Nanobody design against an archaeal (2Fe-2S)-binding protein

The target, a (2Fe-2S)-binding protein from Archaea: MAKVYIINDDKWVDVPDGENLGKLDGQSSILFACHEGVCGSCLSHIVEGKENLEEPSDYEKQMLEMMGASEDQRLLCITKIKGGEVKVKQ

The starting nanobody, numbered sequentially like the target: DVQLQESGGGSVQAGGSLTLSCTASGLSSNNNYSGWYRQAPGKERELIATIDPDGSTQYKDSVQGRFIITRDNTGDNTKSTVTLQMNRLKPEDTAVYYCNTFDYDRFRMTWGQGTRVTVSS

Co-folded model of the target and the binder:
Amino acid sequence: MAKVYIINDDKWVDVPDGENLGKLDGQSSILFACHEGVCGSCLSHIVEGKENLEEPSDYEKQMLEMMGASEDQRLLCITKIKGGEVKVKQ
Amino acid sequence: DVQLQESGGGSVQAGGSLTLSCTASGLSSNNNYSGWYRQAPGKERELIATIDPDGSTQYKDSVQGRFIITRDNTGDNTKSTVTLQMNRLKPEDTAVYYCNTFDYDRFRMTWGQGTRVTVSS
């Protein structure tokens, strides 16, 4: 089981290895709306454990660019965690 | 090409209301996702409200119950107006407000230039 620390909530949430982080929907204060990466509601900073995330797809890279996201931000709804621990903040 | 024009910003006393409008032209269809964002001085731009192509809405907790997003694109698929009704405004709502629209058919995101809202205590 991978683990995601939600800094905003000061809690850990367990997710299966290889799982899409859209799975956090309803388990944290992070807002998930479109689940398609277009609205930016799930846009979050990766504070620690970036290496434990799959690299952004070309689609995610394009959406991040169109939103003007910082280099440490990801669209969690279309981001997969390989395993291990990741810390995120909105 | 899609063009967005925000309007309705201005200064208001705490507890007041404002209505922001975002008029889009040059749309390919009704298949659009639209959102309102705000950026306060020294802070990052944040999403506060969305409306999907089906009309479903989502709100950030800090504005839930005070802000209402609506969209009118009836009759003319090349134009739409997305409105943000802001009630019970607080000084913390002071920011530049931006609308955006994502055109699913063209895979194109367009941002407005922003409209300033100032809420005085």

All structures and binding effects described here are computed, not measured.

1. The first variant mutates the starting nanobody with Y59H in CDR2 and F102R in CDR3. Binder Y59 grazes target L31, while F102 rests against target V38 and M63. Predicted affinity is far lower, and no reliable binding mode emerges. Placing a charge against greasy side chains is a plausible cause, though Y59H may contribute.

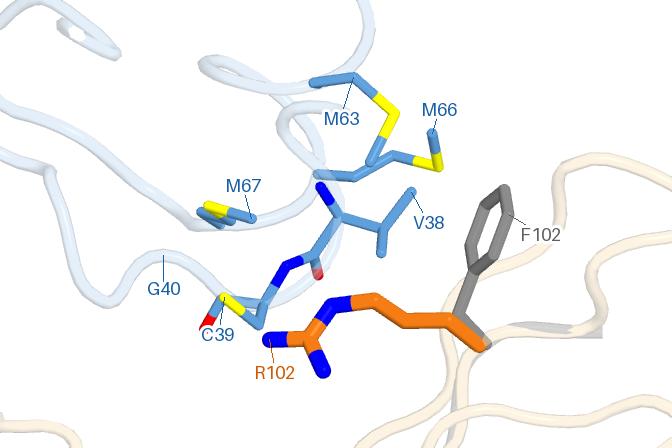
F102R overlaid on the parent's pose near target V38 and M63, with the old side chain gray, the new one orange and target residues blue. Only one of the repeated predictions is pictured each time, with dashes for its possible hydrogen bonds; the text counts only contacts that most of the models share.

2. Y33F in CDR1 accompanies F107L in CDR3. Binder Y33 lies against target C34, V38 and C39, and F107 covers the target's helical residues Y59, Q62, M63 and M66. The variant underperforms badly in silico. Its placement is uncertain, so neither the missing hydroxyl nor the missing ring can be singled out.

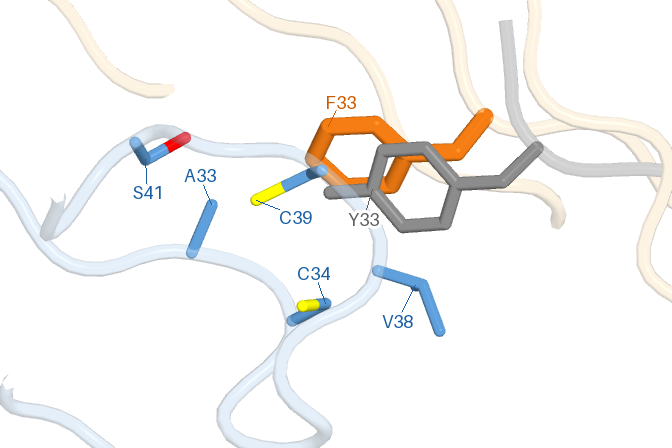
Y33F beside target C34, V38 and C39.

3. Y33W, F107M and M109V alter the binder's contacts with the target's cysteine-bearing loop and its helical patch, where M109 meets target M66 and M67. Predicted affinity is much lower. No pose is dependable; tryptophan may crowd the loop, or the short, branched valine may lack methionine's reach.

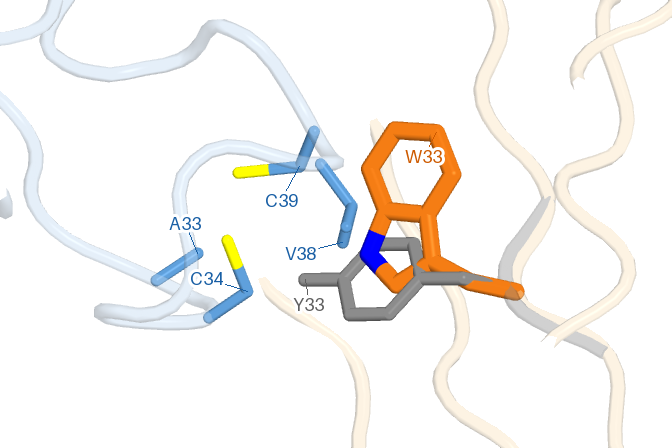
Y33W overlaid on the parent's pose near target C34, V38 and C39.

4. F102L, F107S and M109F replace CDR3 side chains that together cover target V38, M63, M66 and their neighbors. In silico, this variant falls far below the parent and cannot be placed reliably. Reshaping so much of a hydrophobic surface at once probably spoils its fit.

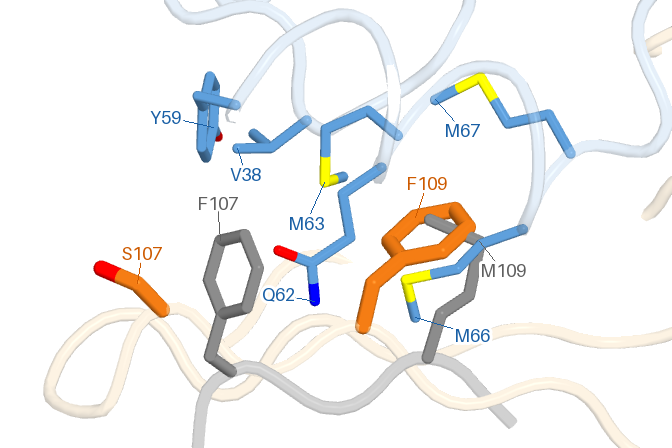
M109F and F107S near target Y59, M63, M66 and M67.

5. Y33T shrinks the residue lying against target C34, V38 and C39, while F107Y adds a hydroxyl to the ring on the helical patch. Predicted affinity is again far lower, with no trustworthy pose. Threonine may leave the loop poorly covered, and a hydroxyl is costly to bury without a partner.

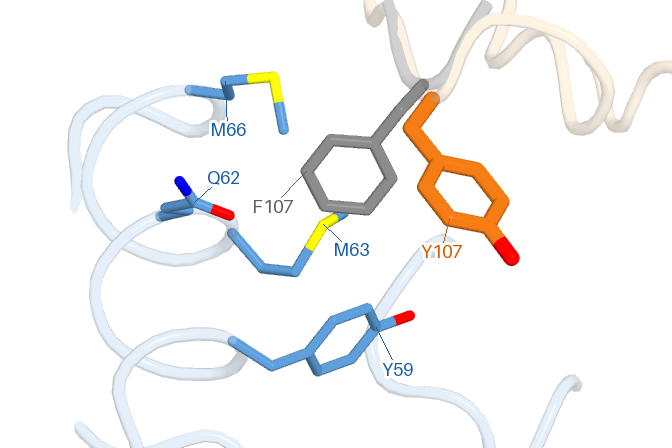
F107Y overlaid on the parent's pose near target Y59, Q62, M63 and M66.

6. T50F enlarges a CDR2 residue that brushes target A33 and C39, and F102V shortens the one against target V38 and M63. The variant heavily underperforms in silico. The model finds no convincing pose, perhaps because one change crowds the interface while the other opens a gap.

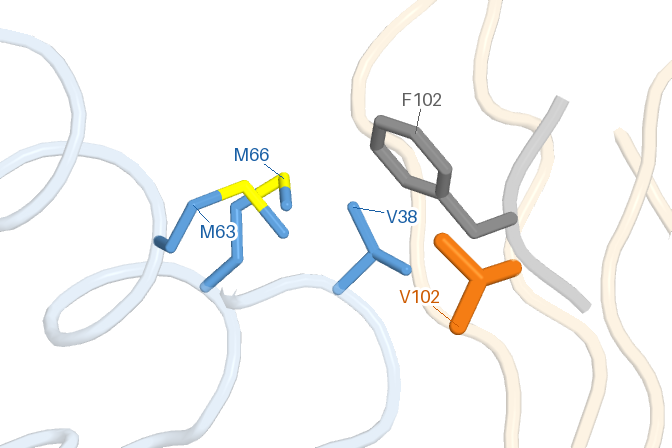
F102V near target V38, M63 and M66.

7. F102W and F107Y keep both CDR3 positions aromatic, one facing target V38 and the other target Y59, with target M63 shared between them. Predicted affinity is much lower and the binding mode is unresolved. Aromatic character alone seems insufficient, since ring size and polarity may matter too.

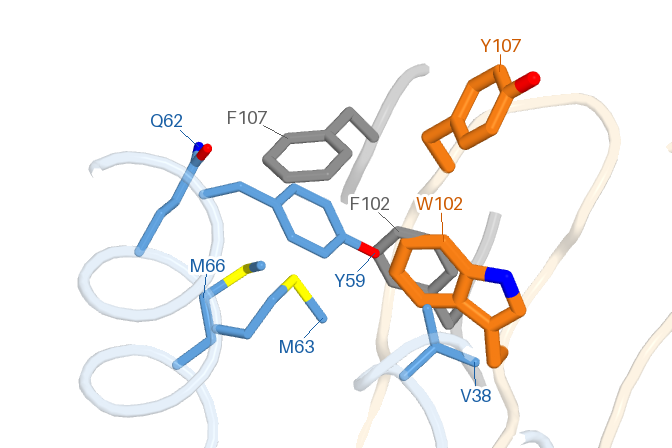
F102W and F107Y around target V38, Y59 and M63.

8. Y33I, Y59H and F107E change the binder residues that meet the target's cysteine loop, L31 and helical patch, respectively. The variant underperforms in silico, again without a credible pose. Glutamate is an unlikely partner for methionines, but the mutations cannot be separated. The starting nanobody remains the parent.

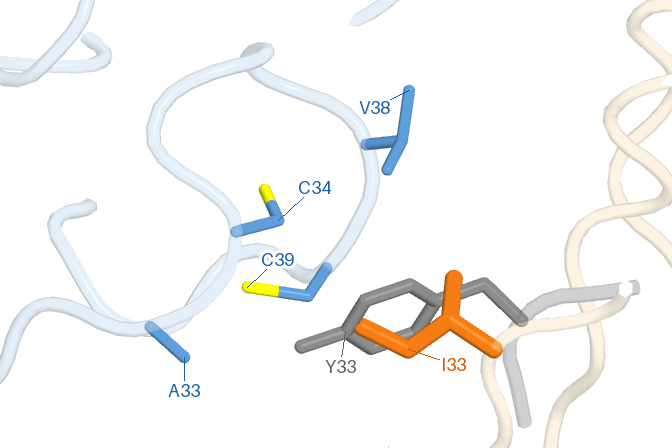
Y33I beside target C34, V38 and C39.

9. S56G and Q58D both fall in CDR2, where S56 has no lasting target contact and Q58 leans on target A33. Predicted affinity is higher, and this variant becomes the parent. D58 still meets A33, and G56 stays out of contact. The contacts do not explain the gain, although glycine may ease a turn in the loop.

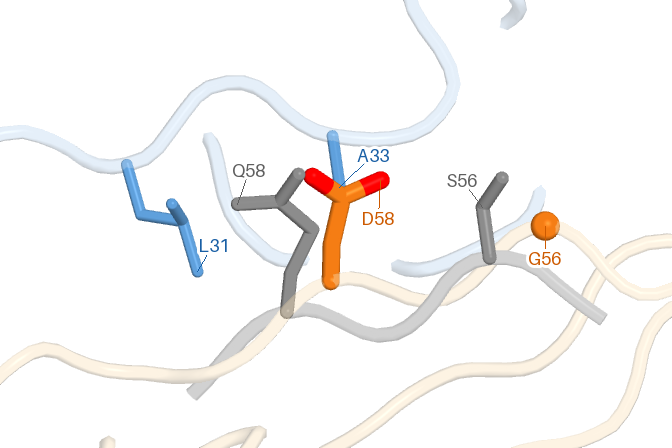
Q58D and S56G near target L31 and A33.

10. T50V and Y59K replace binder residues that only skim the target, T50 at A33 and C39 and Y59 at L31. The variant outperforms the parent in silico, and both mutations are kept. Those light contacts persist, and binder F102 now also reaches target M66. Valine has threonine's shape without its hydroxyl, which may suit this nonpolar spot, though K59 could share the credit.

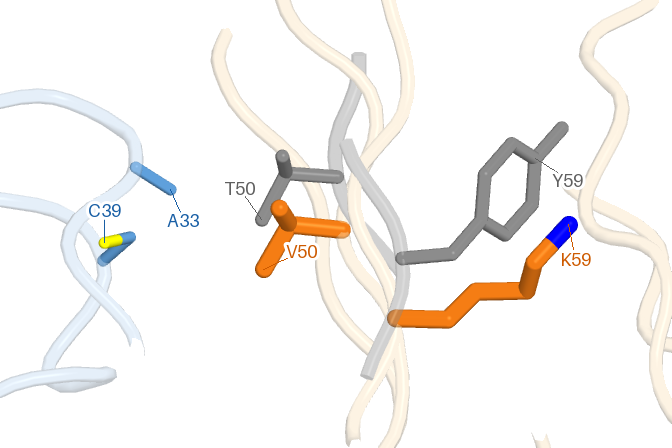
T50V and Y59K, with target A33 and C39.

11. Y33F, Y104R and F107I come together. Binder Y33 sits on the cysteine loop, Y104 in CDR3 touches and hydrogen-bonds to target E36, and F107 spans the helical patch. Predicted affinity is higher, giving a new parent.
R104 forms a salt bridge with E36, F33 trades target C39 for E36, and binder Y37 and V50 close against C39. I107 retains only target Y59, and F102 loses target M66. Charge pairing and snugger packing at C39 may outweigh these losses. Y33F also appeared in variant 2, so its company evidently matters.

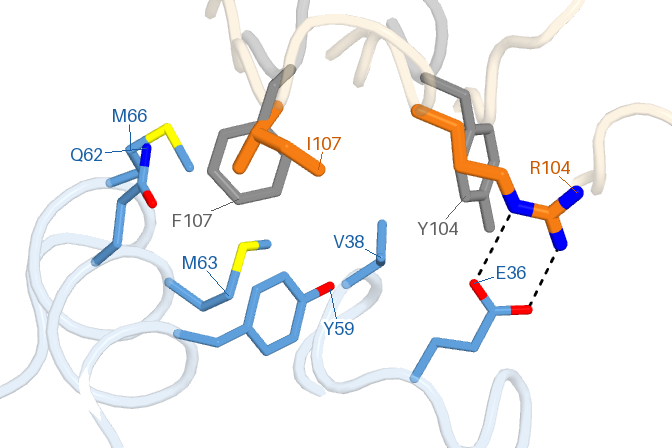
F107I and Y104R near target E36, V38, Y59 and M63.

12. R104Y removes the arginine paired with target E36, and R108Q neutralizes a CDR3 residue that grazes target M66. In silico, the variant underperforms. Y104 hydrogen-bonds to E36 and touches target V38, while Q108 still grazes M66. Binder F33 swings from E36 to C39, V50 loosens from C39, and Y37 loses target M67. The lost charge pair may contribute, but so may these rearrangements.

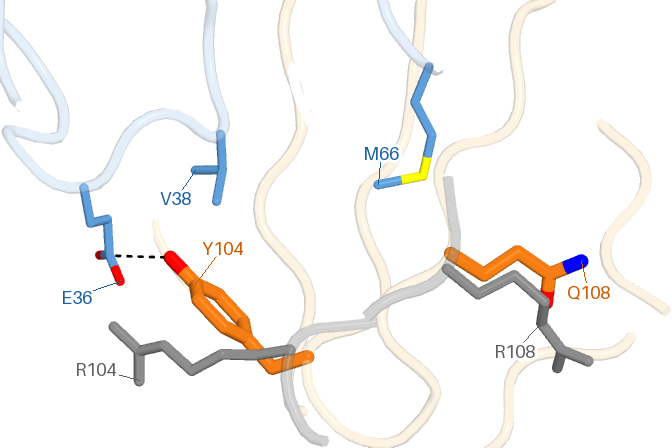
R104Y and R108Q near target E36, V38 and M66.

13. D58Y, F102Y and I107E alter the binder residues touching target A33, the V38 and M63 pair, and target Y59, respectively. Predicted affinity is far lower. Y58 adds target L31 and Y102 keeps its partners, but E107 leaves Y59 and merely brushes M66. Binder Y37 also loses its packing with C39 and M67. Extra polarity along the hydrophobic patch is a likely liability.

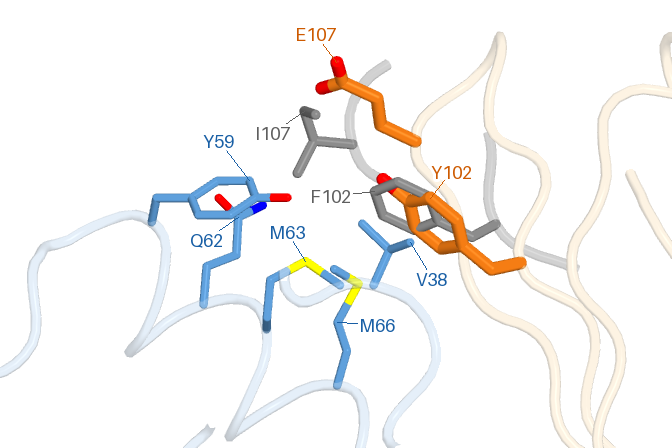
F102Y and I107E near target V38, Y59, M63 and M66.

14. K59Y and I107F restore starting residues where the parent skims target L31 and touches target Y59. Predicted affinity is essentially unchanged, so the parent stays. Binder Y59 still skims L31, and F107 regains target Q62, M63 and M66. Broader contact need not mean tighter predicted binding, although the two mutations could be offsetting each other.

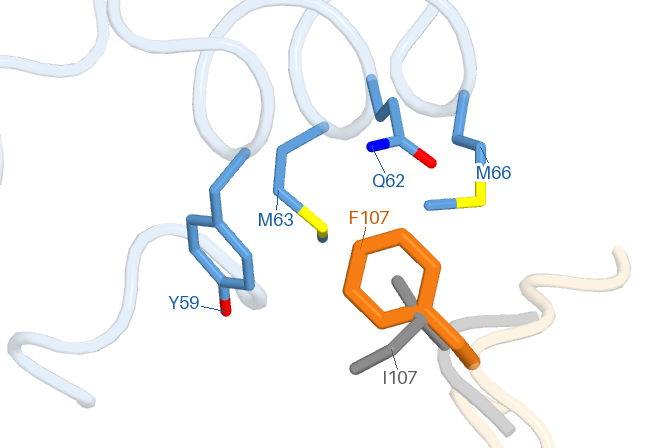
I107F against target Y59, Q62, M63 and M66.

15. I107L and M109L put leucine at the binder positions facing target Y59 and the methionines M66 and M67. The variant underperforms by a wide margin in silico and has no reliable pose. Both swaps preserve hydrophobicity, so shape is the likelier issue: leucine branches differently from isoleucine and is less flexible than methionine.

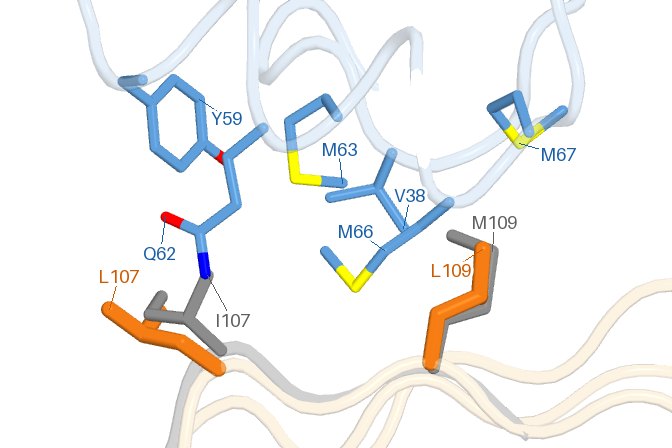
M109L and I107L overlaid on the parent's pose near target Y59, M66 and M67.

16. F33Y, D58Q and I107F revert the binder residues that touch the target's cysteine loop, A33 and Y59. Predicted affinity is much lower. Each recovers its starting contacts, but binder Y37 and L47 lose their packing against C39, and Y37 also leaves M67. Because variant 14 tolerates I107F, suspicion falls on F33Y, D58Q or both; the returning hydroxyl might disturb the fit around C39.

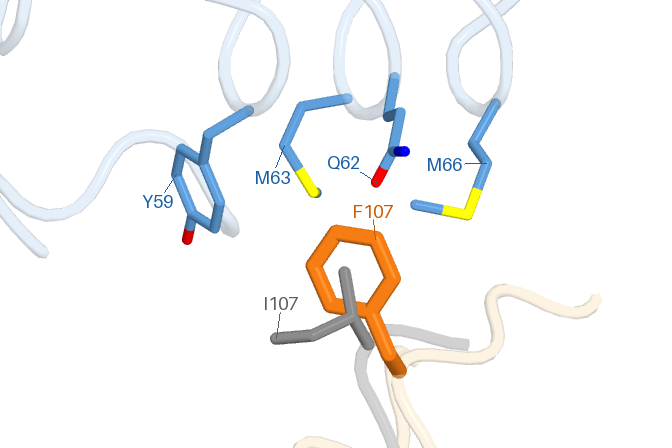
I107F beside target Y59, Q62, M63 and M66.

17. D103E, at a CDR3 position without lasting target contact, joins R104Y and R108Q, which replace the arginines at target E36 and M66. The variant performs on a par with the parent in silico and is not carried forward. Y104 hydrogen-bonds to E36, while binder V50 loosens from C39 and I107 from target Y59. Only D103E distinguishes this from variant 12, so it seems to compensate, yet E103 makes no contact that explains how. The salt bridge thus appears replaceable.

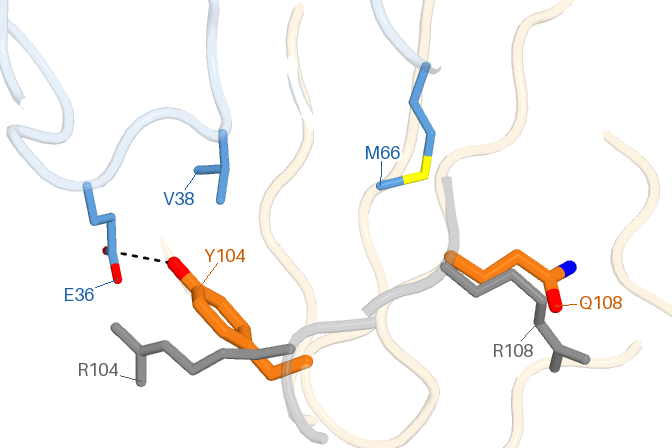
R104Y and R108Q with target E36, V38 and M66.

18. F102V shrinks the residue against target V38 and M63, while R108W and M109W enlarge those near target M66 and M67. Predicted affinity is far lower, and the nanobody shifts on the target. V102 only grazes V38 and C39, and W108 has no stable contact. W109 hydrogen-bonds to the V38 backbone and reaches C39 and G40, but binder Y37 loses its hydrogen bond to the C39 backbone. Tryptophan may be intruding into space vacated by F102 and displacing that anchor.

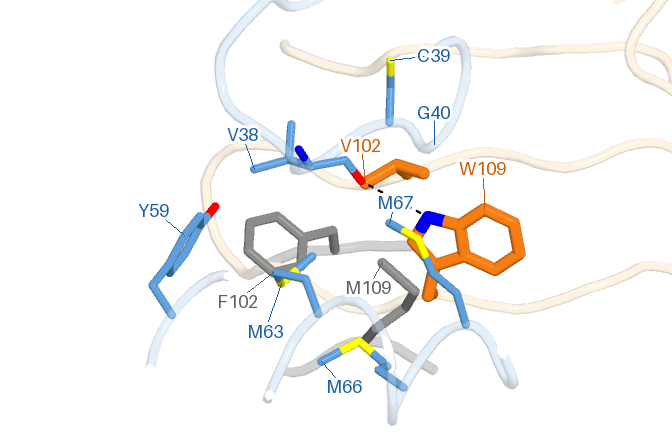
M109W and F102V near target V38, C39, M66 and M67.

The best design is variant 11, carrying Y33F, T50V, S56G, Q58D, Y59K, Y104R and F107I. It far outperforms the starting nanobody in silico, with a moderately confident predicted interface.

Its sequence is: DVQLQESGGGSVQAGGSLTLSCTASGLSSNNNFSGWYRQAPGKERELIAVIDPDGGTDKKDSVQGRFIITRDNTGDNTKSTVTLQMNRLKPEDTAVYYCNTFDRDRIRMTWGQGTRVTVSS

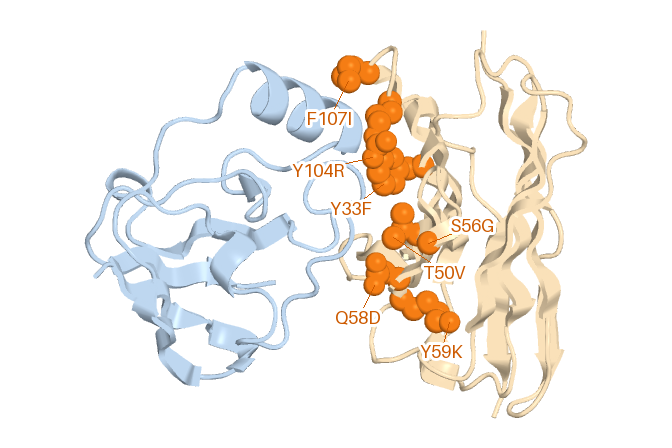
The final complex, with the target pale blue, the binder pale orange and side chains that differ from the start as orange spheres.

The predictions favor a binder that fits closely over the target's cysteine loop and neighboring methionines. At the loop, binder F33 covers target C34, E36 and V38, while Y37, L47 and V50 surround target C39. Target E36 takes a salt bridge from binder R104, though a hydrogen-bonding tyrosine can serve alongside E103. In CDR2, G56 with D58 is favored for reasons the contacts leave open.

The helical patch calls for hydrophobic side chains of particular shapes: binder F102 against target V38 and M63, M109 against target M66 and M67, and isoleucine or phenylalanine at 107 against target Y59. The framework, never mutated here, adds hydrogen bonds from binder Y37, R45 and W111 to the backbones of target C39, M67 and M66, respectively, and from binder E44 to target H45 and Q73.

The predictions argue against replacing binder F102 or M109, putting polar residues or leucine at 107, and loosening the packing around target C39. Since the mutations always come in groups, these preferences are inferences from recurring patterns.